# Reshaping a nanobody against a DUF2384 protein

Our starting design was a nanobody set against a largely helical patch on a DUF2384 domain-containing protein from Flavobacteriaceae.

Target: MKSAPKSYPIATKLPDQVNEAAVLSYLSTETVTIFSLDTLREMALFNEAVIADWLNVNVKTLRNYKNKNTVIKDHVQEKIVLLLSLFKHGKQVFGDYKAFSTWLETNNFFFDNKAPVSFLTTFSGVLFTDDRLTALEYGDNV

Starting nanobody: QVQLQESGGGLVQAGGSLRLSCAASGSISSSDMMGWYRQAPGKQREFVAISPGTTTTYAGSVKGRFTISRDNAKNTVYLQMNSLEPEDTAVYYCNVIGGGAMYWGQGTQVTVSA

Backbone model:
């Protein structure tokens, strides 16, 4: 059976830019919920330990967000939106979330010969990763 | 700069096989990612396969039927396509992803008849 490329309805509302101002603008009108987190898990194709590390929470806390009444703290909401926006951009550049995730796991000269995935634990690391995506997108525009 | 040339496309009956080749020239590292994309008429270009060194990633629609491989001595990547279906009909593009840039070939036509 053939599979179609995945699409995520939330992606149309996500910021086009990966930065703090865009995240705050999004959150002024939108709410981050367990649906947002589930979308990130599906886009990222990484295990819970990696996702928890990106969000600076432990795995237990990440699992607790599955409870409908659990409030996700503001800084975690901001990070989720930032990461979703990064994956939106990665999908645009690579055409596929798996291809983007493969790039994130591949050692890269511009990341001190480490995998970009390890830089996603901080806001600045996500911003740097996005800067490298922009360089790929426009550095060889044939 | 990197230049890419695909070859090996053609017309084949459903159930058949083809092997695509992509020769890269220019400044290529063995650690650069190489891959394949395809574009059917009237559709967006879609991911097929990518090889970052020793691991491979495939689109779900081709997994188990297509195999990507590379010969680093020749800076060449291959796509072995088995059990071809009419829905695999597309222009297939080679792709190289270096540390700072993505490079694309001109494409090779694959047509799978019923």
């Amino acid at each position: 059976m053939k599979s179609a490329p995945k699409s995520y309805p939330i992606a149309t509302k996500l910021p086009d830019q990966v930065n703090e101002a865009a995240v705050l603008s999004y959150l002024s009108t939108e709410t981050v919920t367990i649906f947002s987190l589930d979308t990130l898990r599906e886009m990222a194709l990484f295990n819970e330990a990696v996702i928890a590390d990106w969000l600076n929470v432990n795995v237990k806390t990440l699992r607790n967000y599955k409870n409908k009444n659990t409030v996700i703290k503001d800084h975690v909401q901001e990070k989720i939106v930032l990461l979703l926006s990064l994956f939106k951009h990665g999908k645009q550049v690579f055409g596929d979330y798996k291809a983007f995730s493969t790039w994130l796991e591949t050692n890269n000269f511009f990341f001190d010969n480490k995998a970009p995935v390890s830089f996603l634990t901080t806001f600045s690391g996500v911003l740097f990763t996005d800067d490298r995506l922009t360089a790929l997108e426009y550095g060889d525009n044939v | 700069q990197v230049q890419l040339q695909e070859s090996g496309g053609g017309l084949v009956q459903a159930g058949g096989s083809l092997r695509l080749s992509c020769a890269a020239s220019g400044s290529i590292s063995s650690s650069d990612m190489m891959g394949w994309y395809r574009q059917a008429p009237g559709k967006q270009r879609e991911f097929v396969a990518i090889s970052p060194g020793t691991t491979t990633t495939y689109a779900g629609s081709v997994k188990g039927r297509f195999t990507i491989s590379r010969d680093n001595a020749k800076n060449t990547v291959y796509l072995q396509m088995n059990s071809l279906e009419p829905e695999d009909t597309a222009v297939y593009y080679c792709n190289v992803i270096g540390g700072g840039a993505m490079y694309w070939g001109q494409g090779t036509q694959v047509t799978v008849s019923a």

Numbering runs sequentially along each chain, without an antibody scheme. All structures and outcomes here came from prediction, and real binding may differ.

The nanobody's Met33 in CDR1 and Pro52 and Thr57 in CDR2 lay along the target helix bearing Thr102. Framework Tyr37 and CDR3's Ile97 and Met102 gathered around target Phe94. Each design was built on the current lead and compared with it.

## p.Thr55Arg and p.Tyr103Gln

There was reason to expect that this pair strengthened binding. In CDR2, Thr55 had no steady contact, whereas the long, positive arginine formed a salt bridge with target Glu105. In CDR3, glutamine gave up tyrosine's packing on target Asp140. Elsewhere, binder Ile50 gained packing on target Phe94, and binder Met102 a backbone hydrogen bond to target Leu136. Both replacements were carried forward.

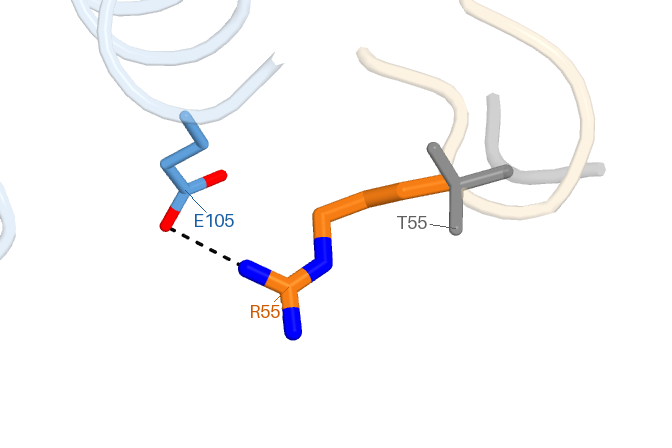
p.Thr55Arg beside target Glu105, with the old side chain gray, the new one orange and the target blue. Each close-up shows one of several predicted models, with close polar atoms joined by dashes; the discussion ignores those that don't recur across predictions.

## p.Gly99Pro and p.Ala101Leu

This variant was predicted to bind far less tightly. Proline packed on target Phe109 and Phe110, but glycine's backbone hydrogen bond to target Arg132 disappeared, as did alanine's to target Ala135. Proline may have constrained CDR3 unfavorably.

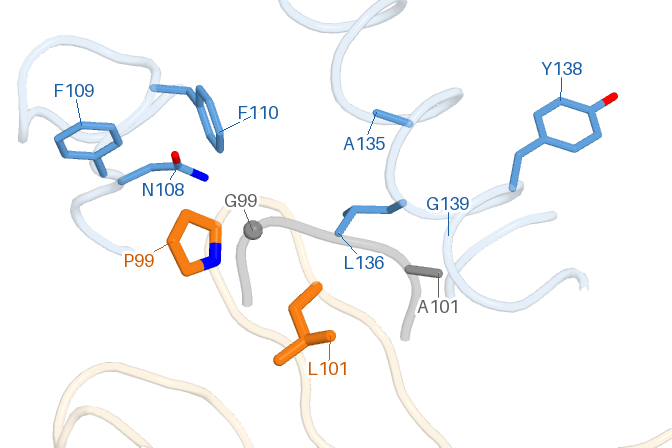
p.Gly99Pro and p.Ala101Leu near target Phe109, Phe110, Ala135 and Leu136.

## p.Arg55Thr, p.Gly98Met, p.Gly99Gln and p.Gln103Tyr

Our model estimated that these replacements diminished binding. The salt bridge to target Glu105 and the backbone bond to target Arg132 both went. In CDR3, Tyr103 packed on target Asn141, but Met98 found no steady partner and Gln99 only grazed target Phe110.

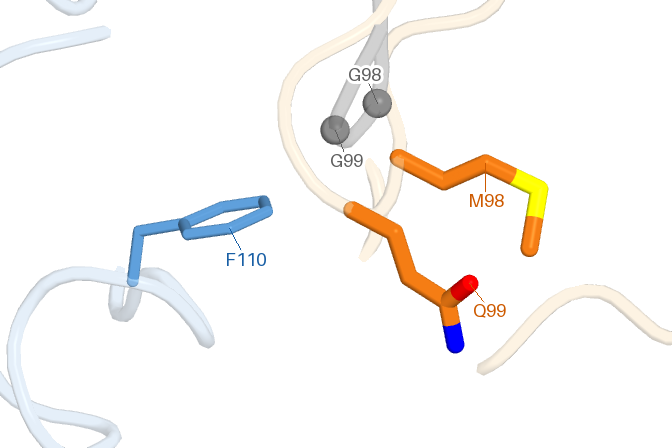
p.Gly99Gln and p.Gly98Met with target Phe110.

## p.Ile50Thr, p.Pro52Thr, p.Gly99Glu and p.Gly100Arg

We had reason to expect much weaker binding from this set. The pose shifted, and the polar threonines in CDR2 lost the packing on target Phe94, Ala99, Thr102 and Thr106. Both new CDR3 side chains packed on target Phe110, apparently without compensating.

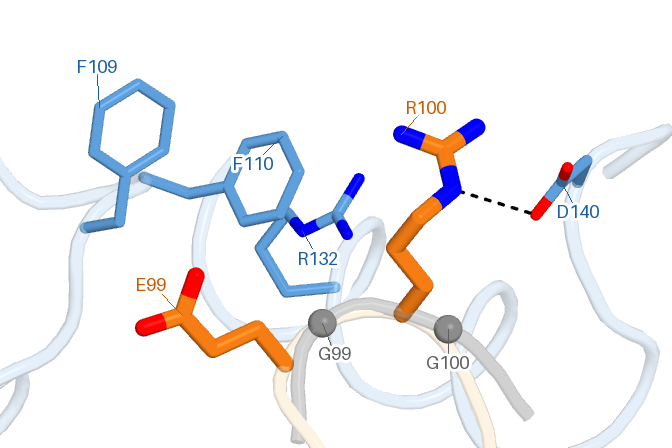
p.Gly99Glu and p.Gly100Arg near target Phe109, Phe110, Arg132 and Asp140.

## p.Arg55Val and p.Tyr58Trp

The modelled complex was far less tight with these CDR2 replacements. Valine could not keep the salt bridge to target Glu105. The nanobody took a different pose, in which Trp58 lay against target Gln92, whereas tyrosine had brushed target Lys98.

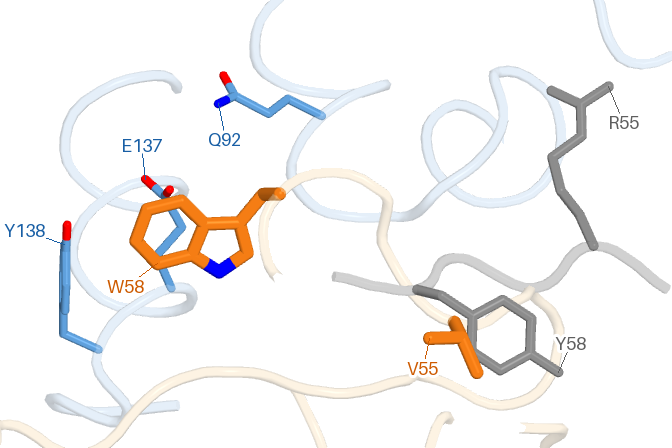
p.Tyr58Trp and p.Arg55Val with target Gln92, Glu137 and Tyr138, the old binder laid onto the new pose.

## p.Ile50Ser, p.Ile97Tyr, p.Ala101Tyr and p.Met102Tyr

Our model estimated a steep loss of binding and could not place this variant reliably. Binder Ile50, Ile97 and Met102 had all packed on target Phe94. A small polar serine and bulky tyrosines may have fitted that hydrophobic cluster poorly.

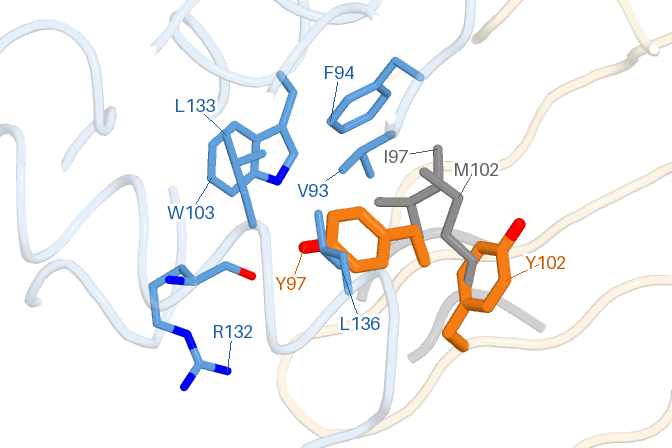
p.Met102Tyr and p.Ile97Tyr near target Val93, Phe94 and Leu136, the variant laid onto the earlier pose.

## p.Ser31Tyr, p.Ile50Asp, p.Arg55Ile and p.Gly100Asp

There was reason to expect far weaker binding here, and the pose was uncertain. Binder Ser31 and Gly100 had made only glancing contacts. Plausible costs were putting a charge where Ile50 met target Phe94 and removing the bridge to target Glu105.

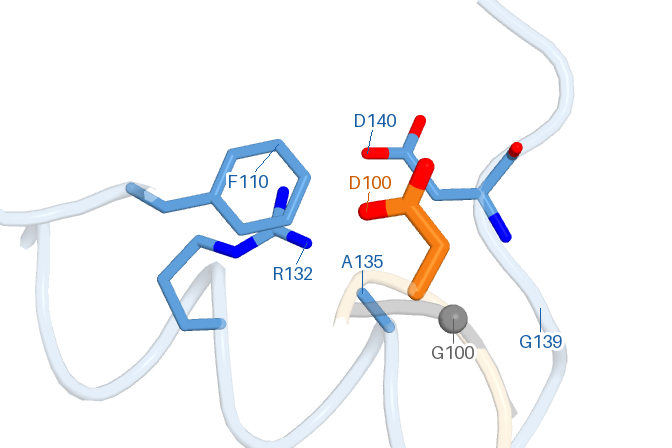
p.Gly100Asp near target Phe110, Arg132 and Asp140, the variant laid onto the earlier pose.

## p.Arg55Phe and p.Gly98Ser

This variant was computed to bind much less tightly. Phenylalanine traded the salt bridge to target Glu105 for packing on target Thr102, while serine lost glycine's faint touch on target Leu136. Either the missing charge or a less flexible CDR3 could have contributed.

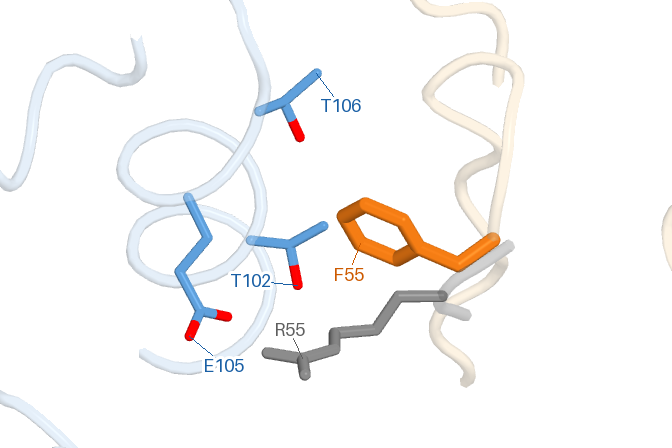
p.Arg55Phe beside target Thr102, Glu105 and Thr106.

## p.Met33Ser and p.Pro52Leu

Our model estimated that this pair sharply diminished binding, and it found no dependable pose. Both original residues had packed on target Thr102 and Thr106, with methionine also reaching target Trp103. Serine was probably too short to cover that surface.

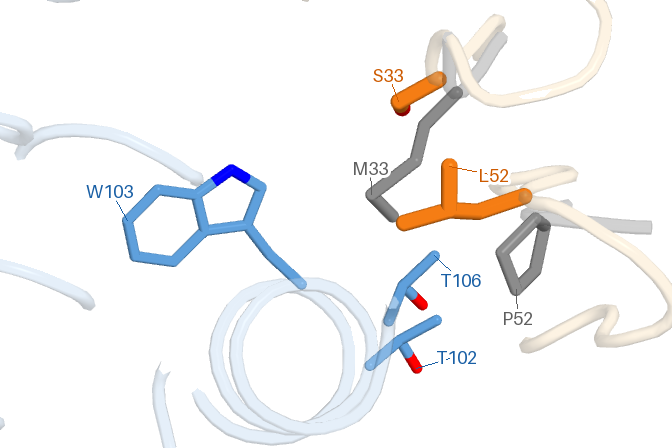
p.Pro52Leu and p.Met33Ser with target Thr102, Trp103 and Thr106.

## p.Tyr58Trp and p.Ala101Glu

These replacements gave reason to expect weaker binding. Tryptophan merely brushed target Lys98, as tyrosine had. Glutamate lost alanine's backbone bond to target Ala135, and binder Met102 lost its own to target Leu136, suggesting a loosened CDR3.

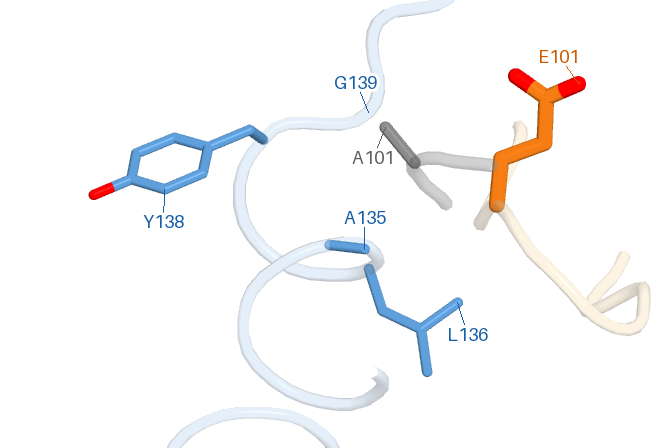
p.Ala101Glu near target Ala135, Leu136, Tyr138 and Gly139.

## p.Ile50Val and p.Arg55Leu

The complex was predicted to be far less tight, with no reliable pose. Valine shortened a side chain that had packed on target Phe94, Ala99 and Thr102, and leucine removed the charge facing target Glu105. Their separate effects could not be distinguished.

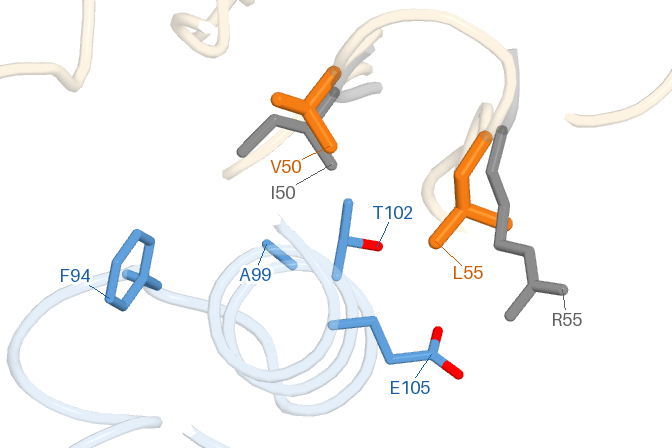
p.Ile50Val and p.Arg55Leu with target Phe94, Ala99, Thr102 and Glu105.

## p.Pro52Asn and p.Ala101Arg

Our model estimated that this pair boosted binding. Asparagine kept proline's packing on target Thr102 and Thr106 and added a hydrogen bond to Thr106, a plausible benefit of an amide beside a hydroxyl. Arginine only grazed target Leu136, and the backbone bonds from binder positions 101 and 102 disappeared, while framework Trp104 gained packing on target Asp140. This became the current lead.

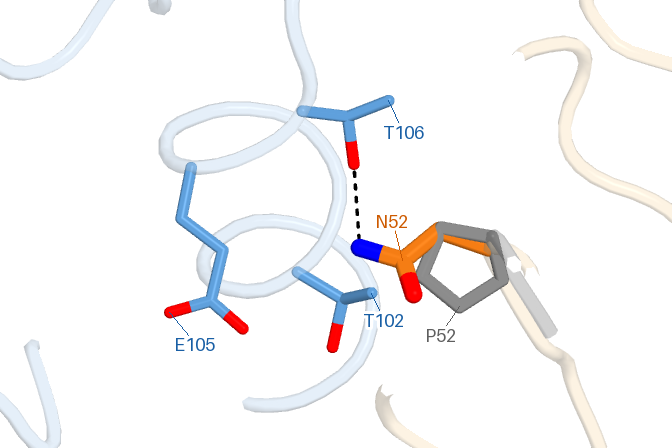
p.Pro52Asn beside target Thr102, Glu105 and Thr106.

## p.Gly99Gln and p.Met102Arg

There was reason to expect neither stronger nor weaker binding. Arginine gave up methionine's packing on target Phe94 and Leu136 for a hydrogen bond to the backbone of target Val93 and a salt bridge with target Asp140, perhaps an even trade. Glutamine, like glycine, skimmed target Phe110. The lead stayed unchanged.

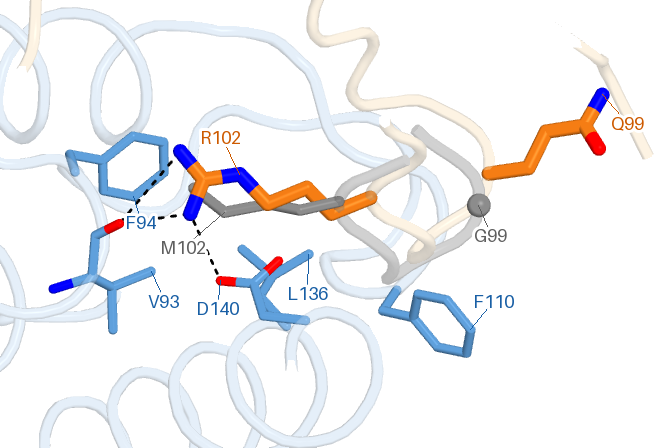
p.Met102Arg and p.Gly99Gln near target Val93, Phe94, Phe110 and Asp140.

## p.Arg55Leu and p.Gln103Val

This variant was predicted to bind about as tightly as the current lead. Leucine still packed on target Glu105, and neither residue at binder position 103 made steady contact. The salt bridge therefore seemed dispensable in this background. Neither replacement was kept.

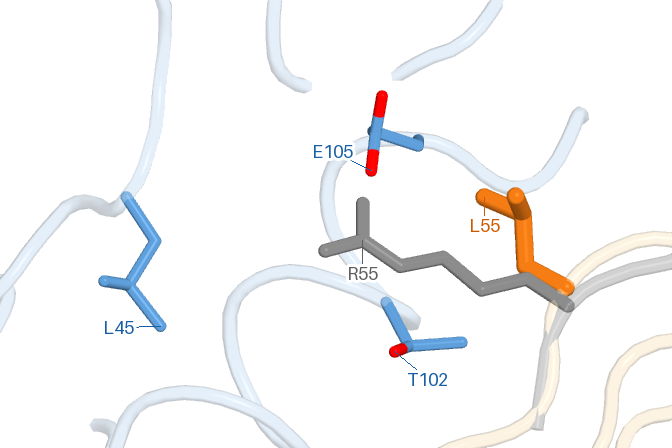
p.Arg55Leu with target Leu45, Thr102 and Glu105.

## p.Thr57Ile, p.Gly99Gln, p.Met102Arg and p.Gln103Tyr

Our model estimated that these replacements boosted binding. Isoleucine lost threonine's hydrogen bond to target Thr102 but extended its packing from target Lys98 to Ala99. Arg102 bonded to the backbone of target Val93 and packed on target Asp140, while Gln99 and Tyr103 touched only lightly. Binder Ile97 also gained target Trp103, and binder Arg101 gained target Phe110.

Since Gln99 and Arg102 together had been neutral, the gain probably depended on Ile57, Tyr103 or their interplay with that pair. All four were carried forward.

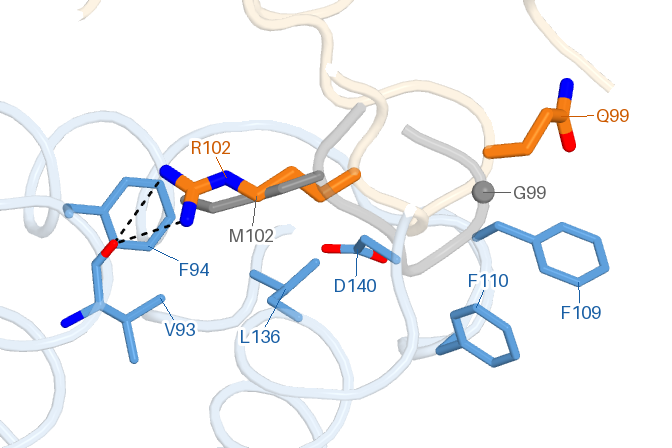
p.Met102Arg and p.Gly99Gln near target Val93, Phe109, Phe110 and Asp140.

## p.Asn52Pro and p.Arg102Met

There was reason to expect that these reversions weakened binding. Methionine regained packing on target Phe94 and Leu136 and a backbone bond to Leu136, but the hydrogen bonds to target Thr106 and Val93 vanished. Binder Met33, Ile50 and Arg55 each lost some packing, suggesting a looser hold on the helix.

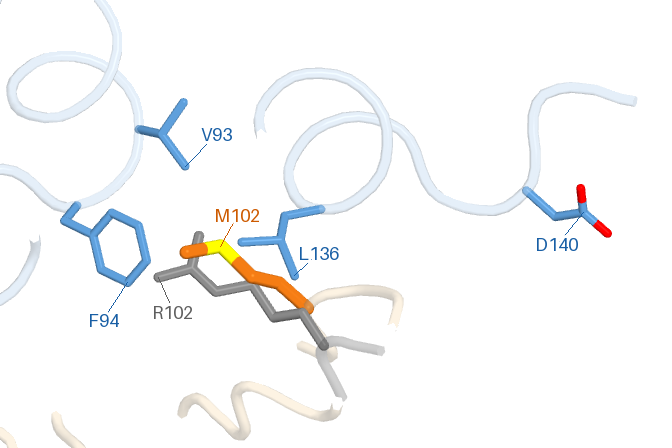
p.Arg102Met near target Val93, Phe94, Leu136 and Asp140.

## What the predictions favored

The best design carried p.Pro52Asn, p.Thr55Arg, p.Thr57Ile, p.Gly99Gln, p.Ala101Arg and p.Met102Arg, with Tyr103 restored. It was predicted to bind far better than the start, with a confidently modelled interface.

Final nanobody: QVQLQESGGGLVQAGGSLRLSCAASGSISSSDMMGWYRQAPGKQREFVAISNGTRTIYAGSVKGRFTISRDNAKNTVYLQMNSLEPEDTAVYYCNVIGQGRRYWGQGTQVTVSA

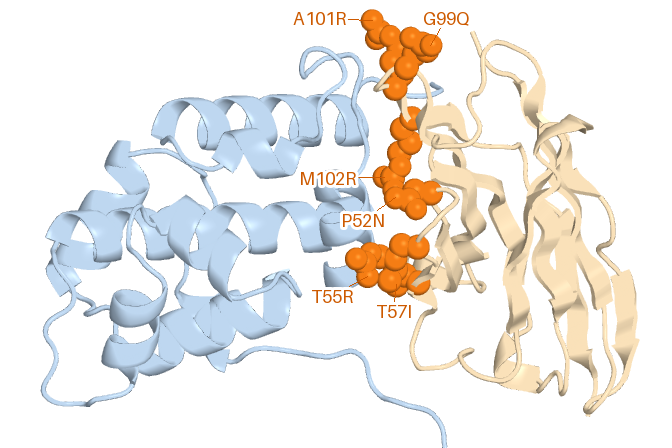
The final complex, target pale blue and binder pale orange, with side chains that differ from the start as orange spheres.

The predictions favored hydrophobic cover for target Phe94, Ala99 and Trp103, supplied by binder Met33, Tyr37, Phe47, Ile50, Ile57 and Ile97. Around that core they favored polar partners: binder Asn52 for target Thr106, Arg55 for target Glu105, and Arg102 for the backbone of target Val93. Leucine at 55 was tolerated in one background, and no replacement was tested alone.

Designs that shrank binder Met33 or Ile50, put proline at binder position 99, or crowded target Phe94 with tyrosines fared much worse. The predictions thus favored leaving that nonpolar core well fitted and building hydrogen bonds around its edge.